# Nanobody substitutions against HypA

The target is HypA, a hydrogenase maturation nickel metallochaperone from Bacillota.

Target sequence: MGVVIEIVQIADAKAKEEHARKAKRLVLQLGQLSALVPELVEACYPAAVTGTLLENAELKIEVIPANGLCLKCRRVFNAVEKEFRCPECGSEEWDLLSGKEIIIKEIQVW

Starting nanobody, numbered sequentially like the target: QVQLVESGGGLVQVGGSLRLSCVVSGSLFSYGSVGWYRQAPGKRREMVADINANGITNYAGSVKGRFTISRDNAKKTSYLQMNNVKPEDTGVYYCRLNGLLEYWGQGTQVTVSS

The two are predicted to dock like this:
Amino acid sequence: MGVVIEIVQIADAKAKEEHARKAKRLVLQLGQLSALVPELVEACYPAAVTGTLLENAELKIEVIPANGLCLKCRRVFNAVEKEFRCPECGSEEWDLLSGKEIIIKEIQVW
Amino acid sequence: QVQLVESGGGLVQVGGSLRLSCVVSGSLFSYGSVGWYRQAPGKRREMVADINANGITNYAGSVKGRFTISRDNAKKTSYLQMNNVKPEDTGVYYCRLNGLLEYWGQGTQVTVSS
Repeated sequence: MGVVIEIVQIADAKAKEEHARKAKRLVLQLGQLSALVPELVEACYPAAVTGTLLENAELKIEVIPANGLCLKCRRVFNAVEKEFRCPECGSEEWDLLSGKEIIIKEIQVW
Repeated sequence: QVQLVESGGGLVQVGGSLRLSCVVSGSLFSYGSVGWYRQAPGKRREMVADINANGITNYAGSVKGRFTISRDNAKKTSYLQMNNVKPEDTGVYYCRLNGLLEYWGQGTQVTVSS
């Protein structure tokens, strides 16, 4: 079972818990370094929402940037854009601050 | 449905070590924060350690330097390594997964004896 199906099932359960008749929009935040890229989620979404309150709900995707903290000079940088090296000192020693998480930001209902 | 199963609890002597494990079902483990909380009789449940999806850890001051939290996303498991345990570490230890939804395990008892 795919991660997209599980996310939709969670959203469907939340909407049912709130006694909604149907969902209007689902807003997802996807980490830039998560296994889910927007194109894959968009491709899977129509099938995943079939038979749920989210059927025909608009999908909006926001990307959470992969921000890294350089351990040498402590500059924050986007790890993907800077190819996993600090742009100031070139160090490959950095910690990831964000970018692997997935968040259901909002479920808009009628 | 997501289930969290703690294991590794038991009796340990003061100054000893114990490793707790929390196995999580489902595919969502890697995207959320996993943490360990504890509750001694008559006290509130308190945070012990947390590790988020990005690998950032936080520890309660009372355990910092003695306990280590880790996660293995391939095994969908969080570990709590408890070193140099003290009597005040006695309690029921709960695993928590937070992110898309909040899930708790049923807890595992840790008892520190002299």

All structures and binding effects here come from computation, not measurement.

Step 1. Is binding preserved in the A53D variant? Result: No, predicted binding drops sharply. The binder's A53, in CDR2, packs against target K100 and E101, and with aspartate the complex cannot be modelled confidently. A negative charge beside that glutamate may be unwelcome, or the spot may simply fit a methyl group best.

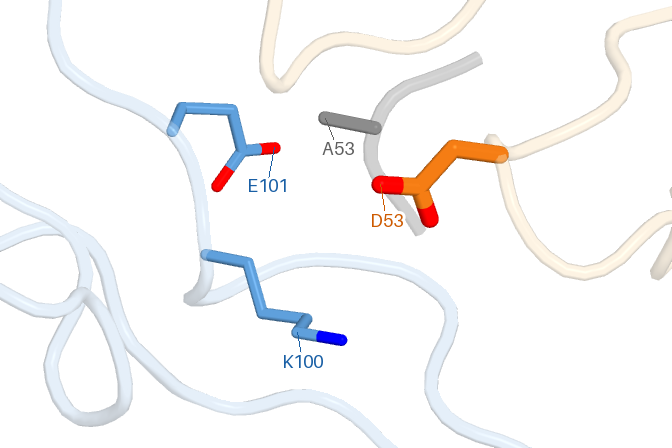
A53D beside target K100 and E101, with the old side chain gray, the new one orange and target residues blue. These views use one predicted model apiece and draw its polar contacts as dashes; the text counts only contacts that most of the models share.

Step 2. How does predicted affinity change with A53M/N54R? Result: It falls steeply. The binder's N54, also in CDR2, packs along target L96 to S98 and hydrogen-bonds to E101 and the backbone of L97, G99 and K100. The variant has no reliable docking arrangement. Both new side chains are longer, and either could crowd the site.

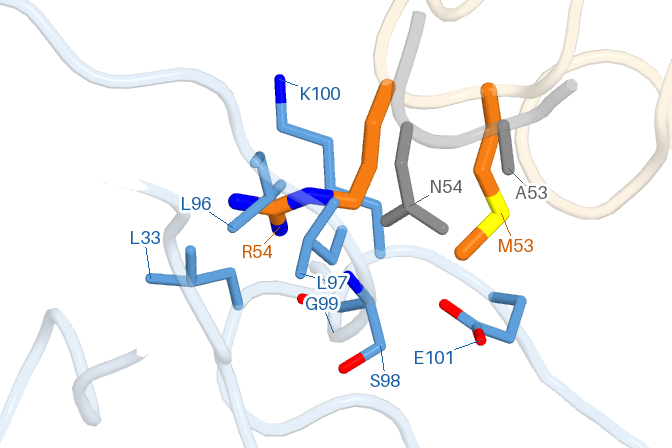
A53M/N54R laid onto the earlier pose, near target L96 to E101.

Step 3. Does A53G gain or lose affinity relative to the working design? Result: It is predicted to lose a great deal, and its placement becomes uncertain. Glycine removes the methyl that touches target K100 and E101 and loosens the backbone. Since shrinking the residue also hurts, alanine's particular fit seems to matter.

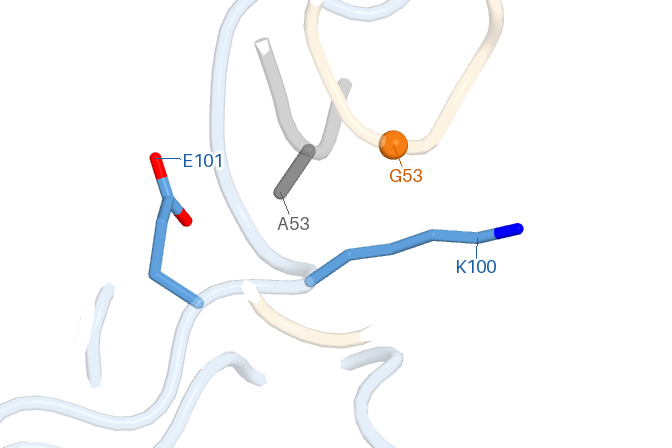
A53G next to target K100 and E101.

Step 4. Is N54M a neutral change for binding? Result: No, it is predicted to be beneficial. Methionine gives up the asparagine's hydrogen bonds, keeps the packing on target L96 to S98, and extends it to K100 and E101. Elsewhere, binder L100 loses target I103. A flexible, nonpolar chain lying along this stretch apparently outweighs those losses. N54M enters the working design.

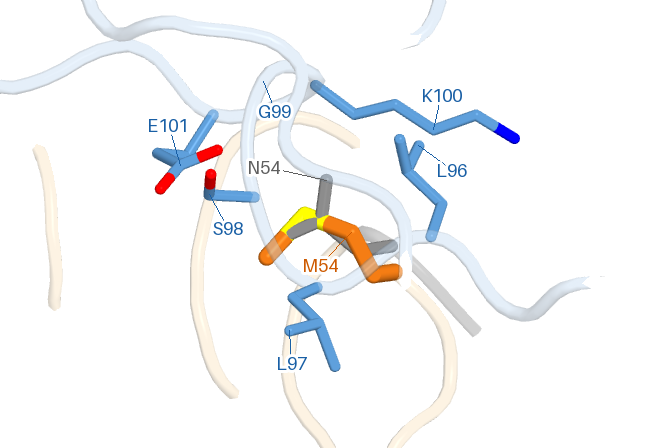
N54M against target L96 to E101.

Step 5. Is S27R/M54W likely to make the binder stickier? Result: No, it is expected to be much less sticky, and no convincing complex emerges. In CDR1, binder S27 had hydrogen-bonded to target E6 through both side chain and backbone. Arginine could in principle pair with E6, while rigid tryptophan may not follow methionine's path. Their effects cannot be separated.

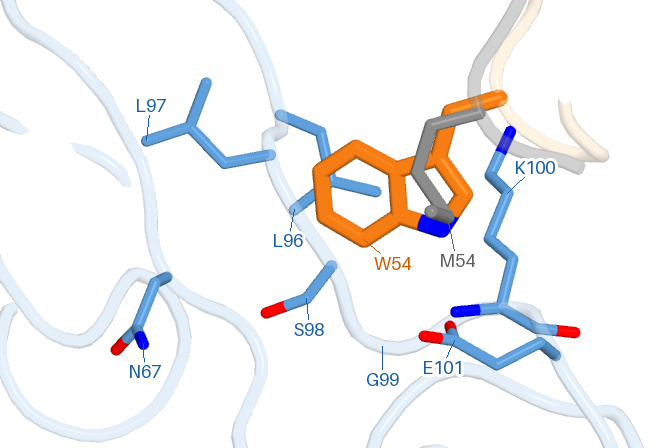
M54W laid onto the earlier pose, near target N67 and L96 to E101.

Step 6. Does binding survive G26S/G99E? Result: No, predicted binding is greatly reduced, with no dependable placement. The binder's G26, in CDR1, only grazes target E6, and its G99, in CDR3, grazes target I102 to I104. Glycine can matter despite little contact, because it allows close approach and unusual backbone angles.

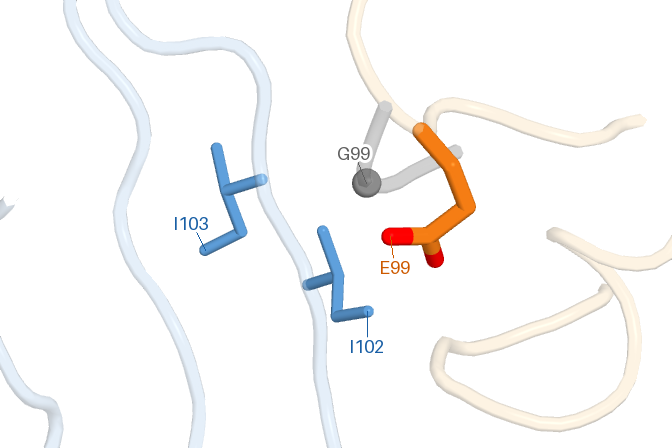
G99E laid onto the earlier pose, beside target I102 and I103.

Step 7. What happens to predicted affinity with I56F/G99S? Result: It falls a long way. In CDR2, the phenylalanine widens isoleucine's contact with target L97 to include D95 and L96, but binder S99 finds no lasting partner. Binder L100 regains target I103, while binder L28 loses I7 and L101 loses K14. Broader CDR2 packing thus comes with poorer contact on the target helix.

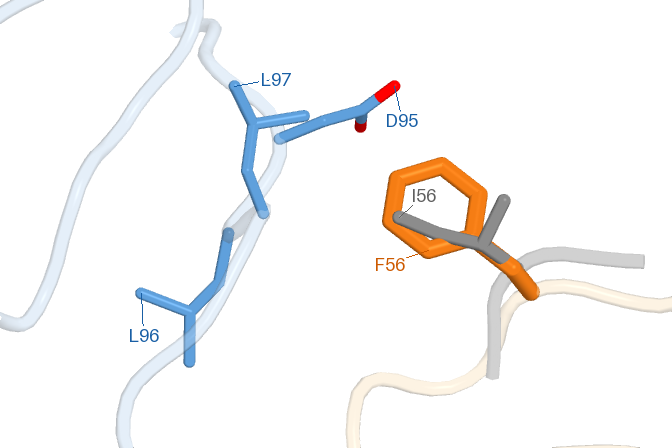
I56F near target D95, L96 and L97.

Step 8. Does S27L/Y31F come out ahead of the working design or behind it? Result: Predicted affinity stays about level. Leucine trades serine's side-chain hydrogen bond to target E6 for packing on G2, V3 and E6, keeping the backbone bond. Also in CDR1, F31 reproduces tyrosine's packing on target S34 and I102 and its backbone bond to I102, so the hydroxyl looks dispensable in this pose. Neither substitution is kept.

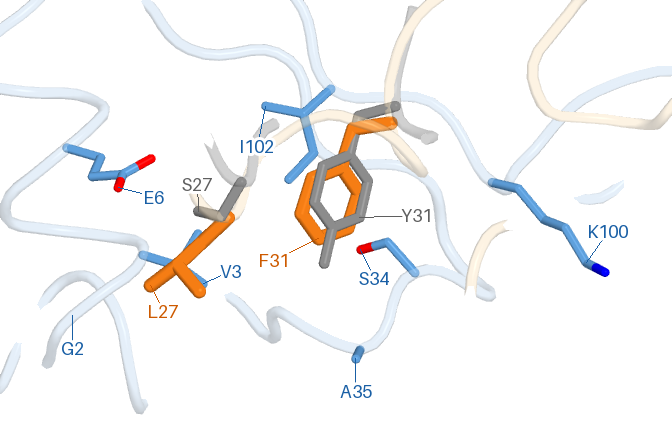
S27L/Y31F among target V3, E6, S34 and I102.

Step 9. Is A53M/L101F neutral for binding? Result: No, it is predicted to be very detrimental, and the docking is unresolved. The binder's L101, in CDR3, had rested on target I10 and K14, where a ring may fit poorly. A53M is also suspect, since every replacement of that alanine has accompanied a large loss.

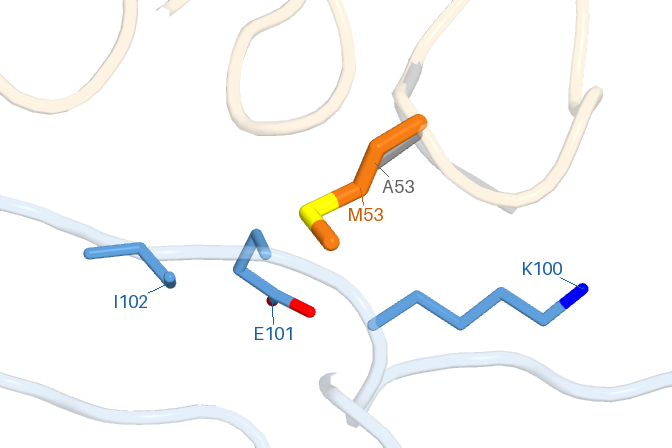
A53M laid onto the earlier pose, by target K100, E101 and I102.

Step 10. Should S33N/Y103E make the binder stickier? Result: Yes, it is predicted to be stickier. In CDR1, S33 had no stable contact, whereas the longer asparagine packs on target E101 and hydrogen-bonds to it. In CDR3, Y103 only brushed target I10, and glutamate makes no steady contact. The binder also shifts: its L28 gains a backbone bond to target E6, and its Y31 leaves S34 and I102 for V3 and A35. Neither substitution can be credited alone, and both carry forward.

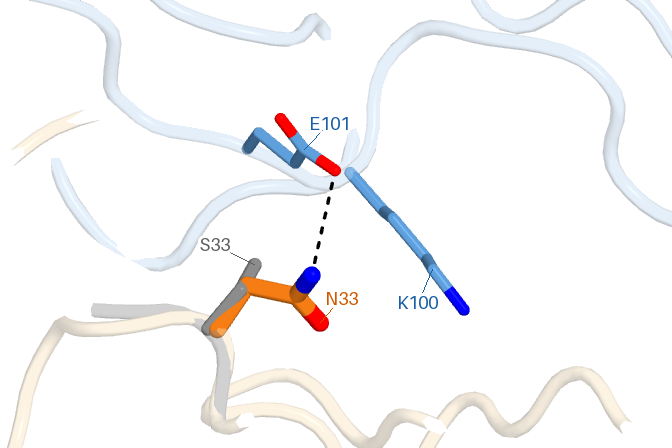
S33N near target K100 and E101, with the old binder laid onto the new pose.

Step 11. Is binding maintained with Y31F/G99L? Result: No, predicted binding is far weaker, and the complex is uncertain. In the working design, binder Y31 packs on target V3, A35 and L36, and binder G99 forms a backbone-to-backbone hydrogen bond with target I104. Leucine could obstruct that close approach. Y31F was tolerated in step 8, though in a different pose.

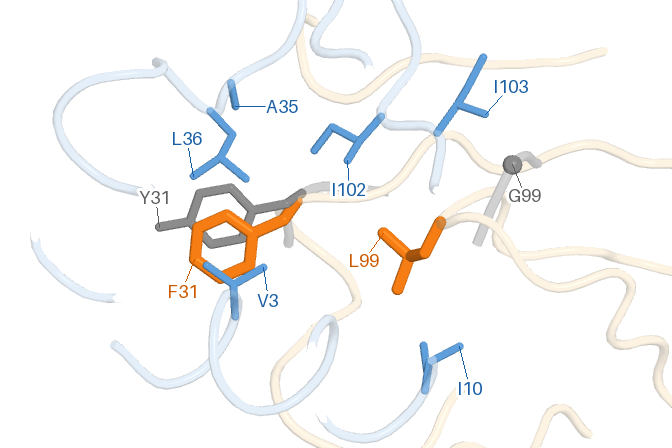
Y31F/G99L laid onto the earlier pose, near target V3, A35, L36, I102 and I103.

Step 12. How does predicted affinity respond to N52Y/G99K? Result: It drops heavily. In CDR2, tyrosine keeps asparagine's packing on target K100 and adds L96, but forfeits hydrogen bonds to the backbone of L33 and K100. Binder K99 touches target E101 and loses the bond to I104. New contacts, including a salt bridge from binder E102 to target K14, apparently cannot compensate.

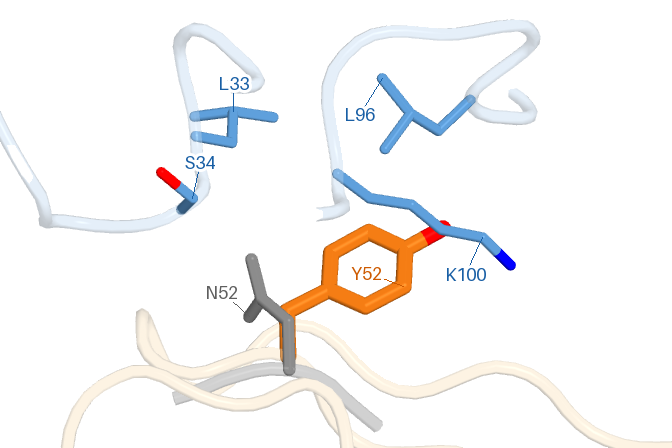
N52Y among target L33, S34, L96 and K100.

Step 13. Does L28V/N58Y gain or lose affinity? Result: It gains predicted affinity. In CDR1, the shorter valine keeps the backbone bond to target E6 but drops leucine's packing on E6 and I10. In CDR2, tyrosine loses asparagine's hydrogen bonds to target L96 and K100 and finds no regular partner. As the binder repositions, its framework V2 takes up E6 and I10, its Y31 returns to target S34, and its S27 and N33 each lose a hydrogen bond. The local contacts do not explain the gain, which may come from the new fit. Both substitutions are kept.

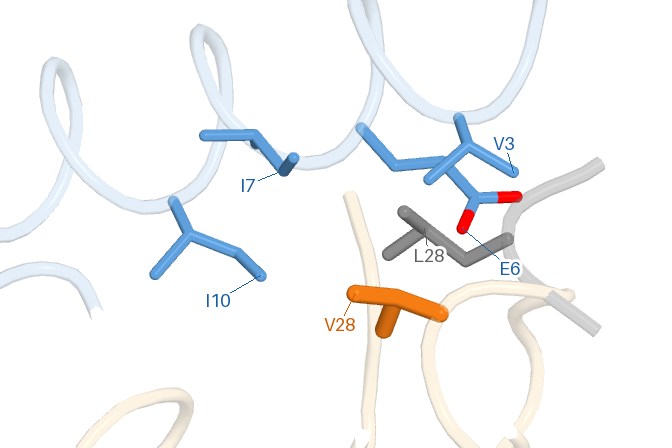
L28V near target V3, E6, I7 and I10.

Step 14. Is N33S/G99L a neutral change? Result: No, it is predicted to be strongly detrimental. Binder N33 now only skims target E101 and I103, so serine has little to lose. Binder L99 packs on target I102 and I104 but lacks glycine's backbone bond to I104. Binder L100 moves from I104 to I10, which V2 loses. The disturbed CDR3 is the likelier cause, though it is not tested alone.

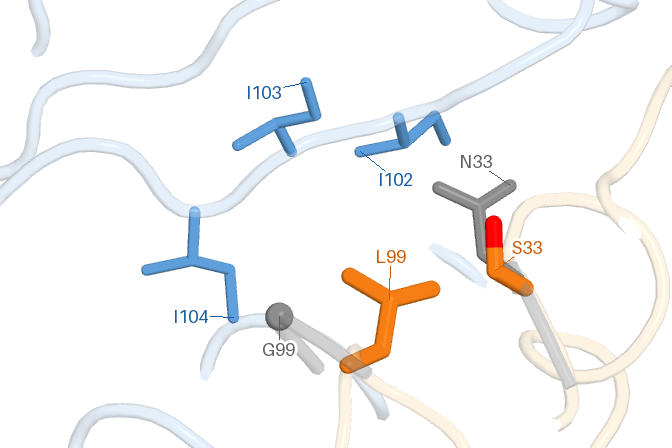
N33S/G99L by target I102 to I104, with the old binder laid onto the new pose.

Step 15. Is N33D likely to make the binder stickier? Result: No, predicted binding is about unchanged. Aspartate, like asparagine, makes only glancing contact with target E101, perhaps too little for the like charges to matter. The working design keeps N33.

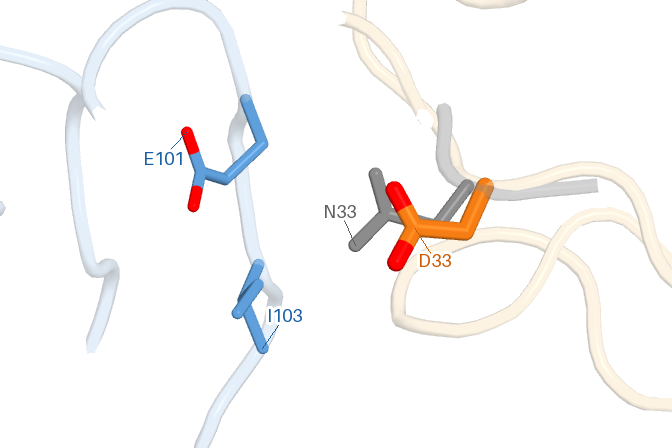
N33D near target E101 and I103.

Step 16. Is binding preserved with Y31M/G99T? Result: No, predicted binding falls sharply, with no trustworthy pose. Binder Y31 had packed on target V3, S34 and I102 and bonded to the I102 backbone. Methionine lacks its flat ring, while branched threonine at binder position 99 could hinder the backbone bond to target I104. Either may be responsible.

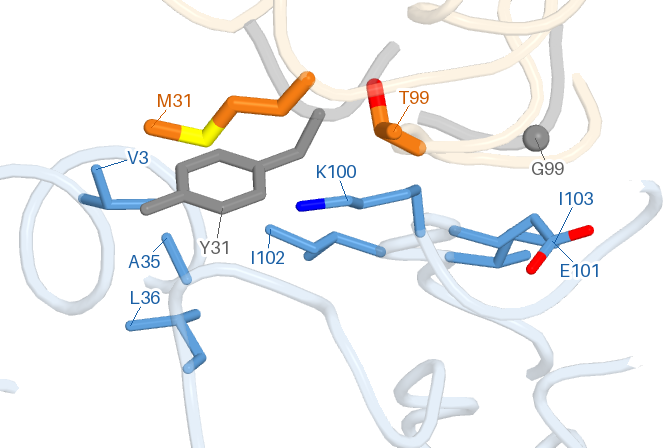
Y31M/G99T near target V3, A35, L36 and K100 to I103.

Step 17. What does L100F do to predicted affinity? Result: It lowers it. Binder L100, in CDR3, packs on target I104. Phenylalanine keeps that contact, adds I10 and I102, and makes a backbone hydrogen bond to K14, while binder V28 also reaches I10. The extra contacts do not account for the decline, so leucine may simply be the better shape.

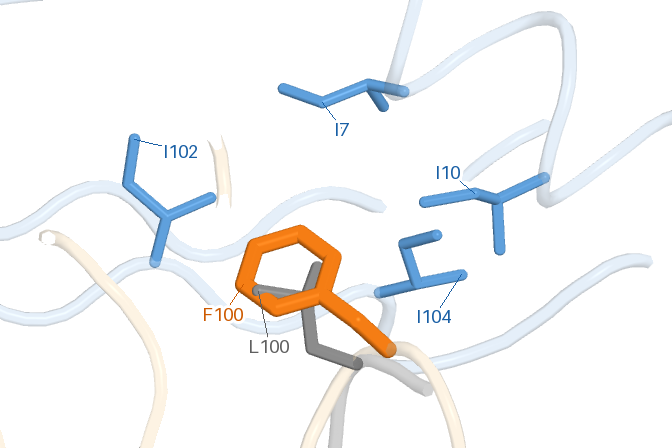
L100F among target I7, I10, I102 and I104.

The best design comes from step 13 and carries L28V/S33N/N54M/N58Y/Y103E. It has a confidently modelled interface and is predicted to bind far better than the starting nanobody.

Final sequence: QVQLVESGGGLVQVGGSLRLSCVVSGSVFSYGNVGWYRQAPGKRREMVADINAMGITYYAGSVKGRFTISRDNAKKTSYLQMNNVKPEDTGVYYCRLNGLLEEWGQGTQVTVSS

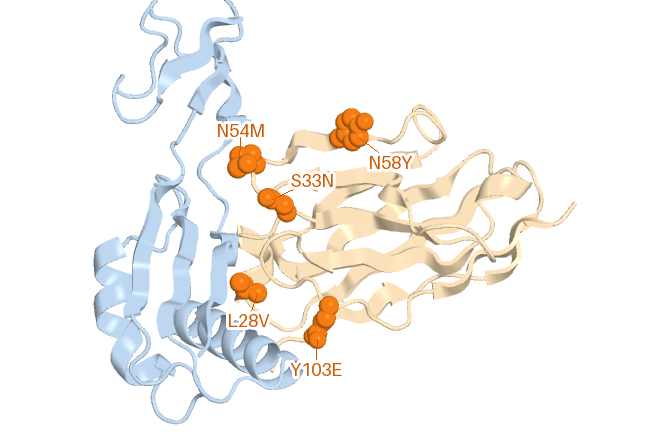
The final complex, with the target pale blue, the binder pale orange and side chains that differ from the start as orange spheres.

What does HypA want from a binder? Along target L96 to E101, the predictions favor nonpolar packing from CDR2: alanine at 53, flexible methionine at 54 and, less firmly established, isoleucine at 56. Along target I102 to I104, they favor backbone hydrogen bonds from an aromatic residue at binder position 31 and glycine at 99, with leucine at 100 resting on I104. On the target helix, the favored design has binder V2 and L101 packing on I10, the backbones of S27 and V28 bonding to E6, and binder E102 pairing with K14. Binder position 33 accepts asparagine or aspartate, and binder E103 sits near the like-charged target E17, so it is no proven asset.

The predictions argue against replacing binder A53 or swapping binder L100 for phenylalanine. They also warn against any side chain at binder position 99: every such variant fares far worse, although each carries a second substitution. More contact is not reliably favored, and backbone fit appears to count for more than added bulk.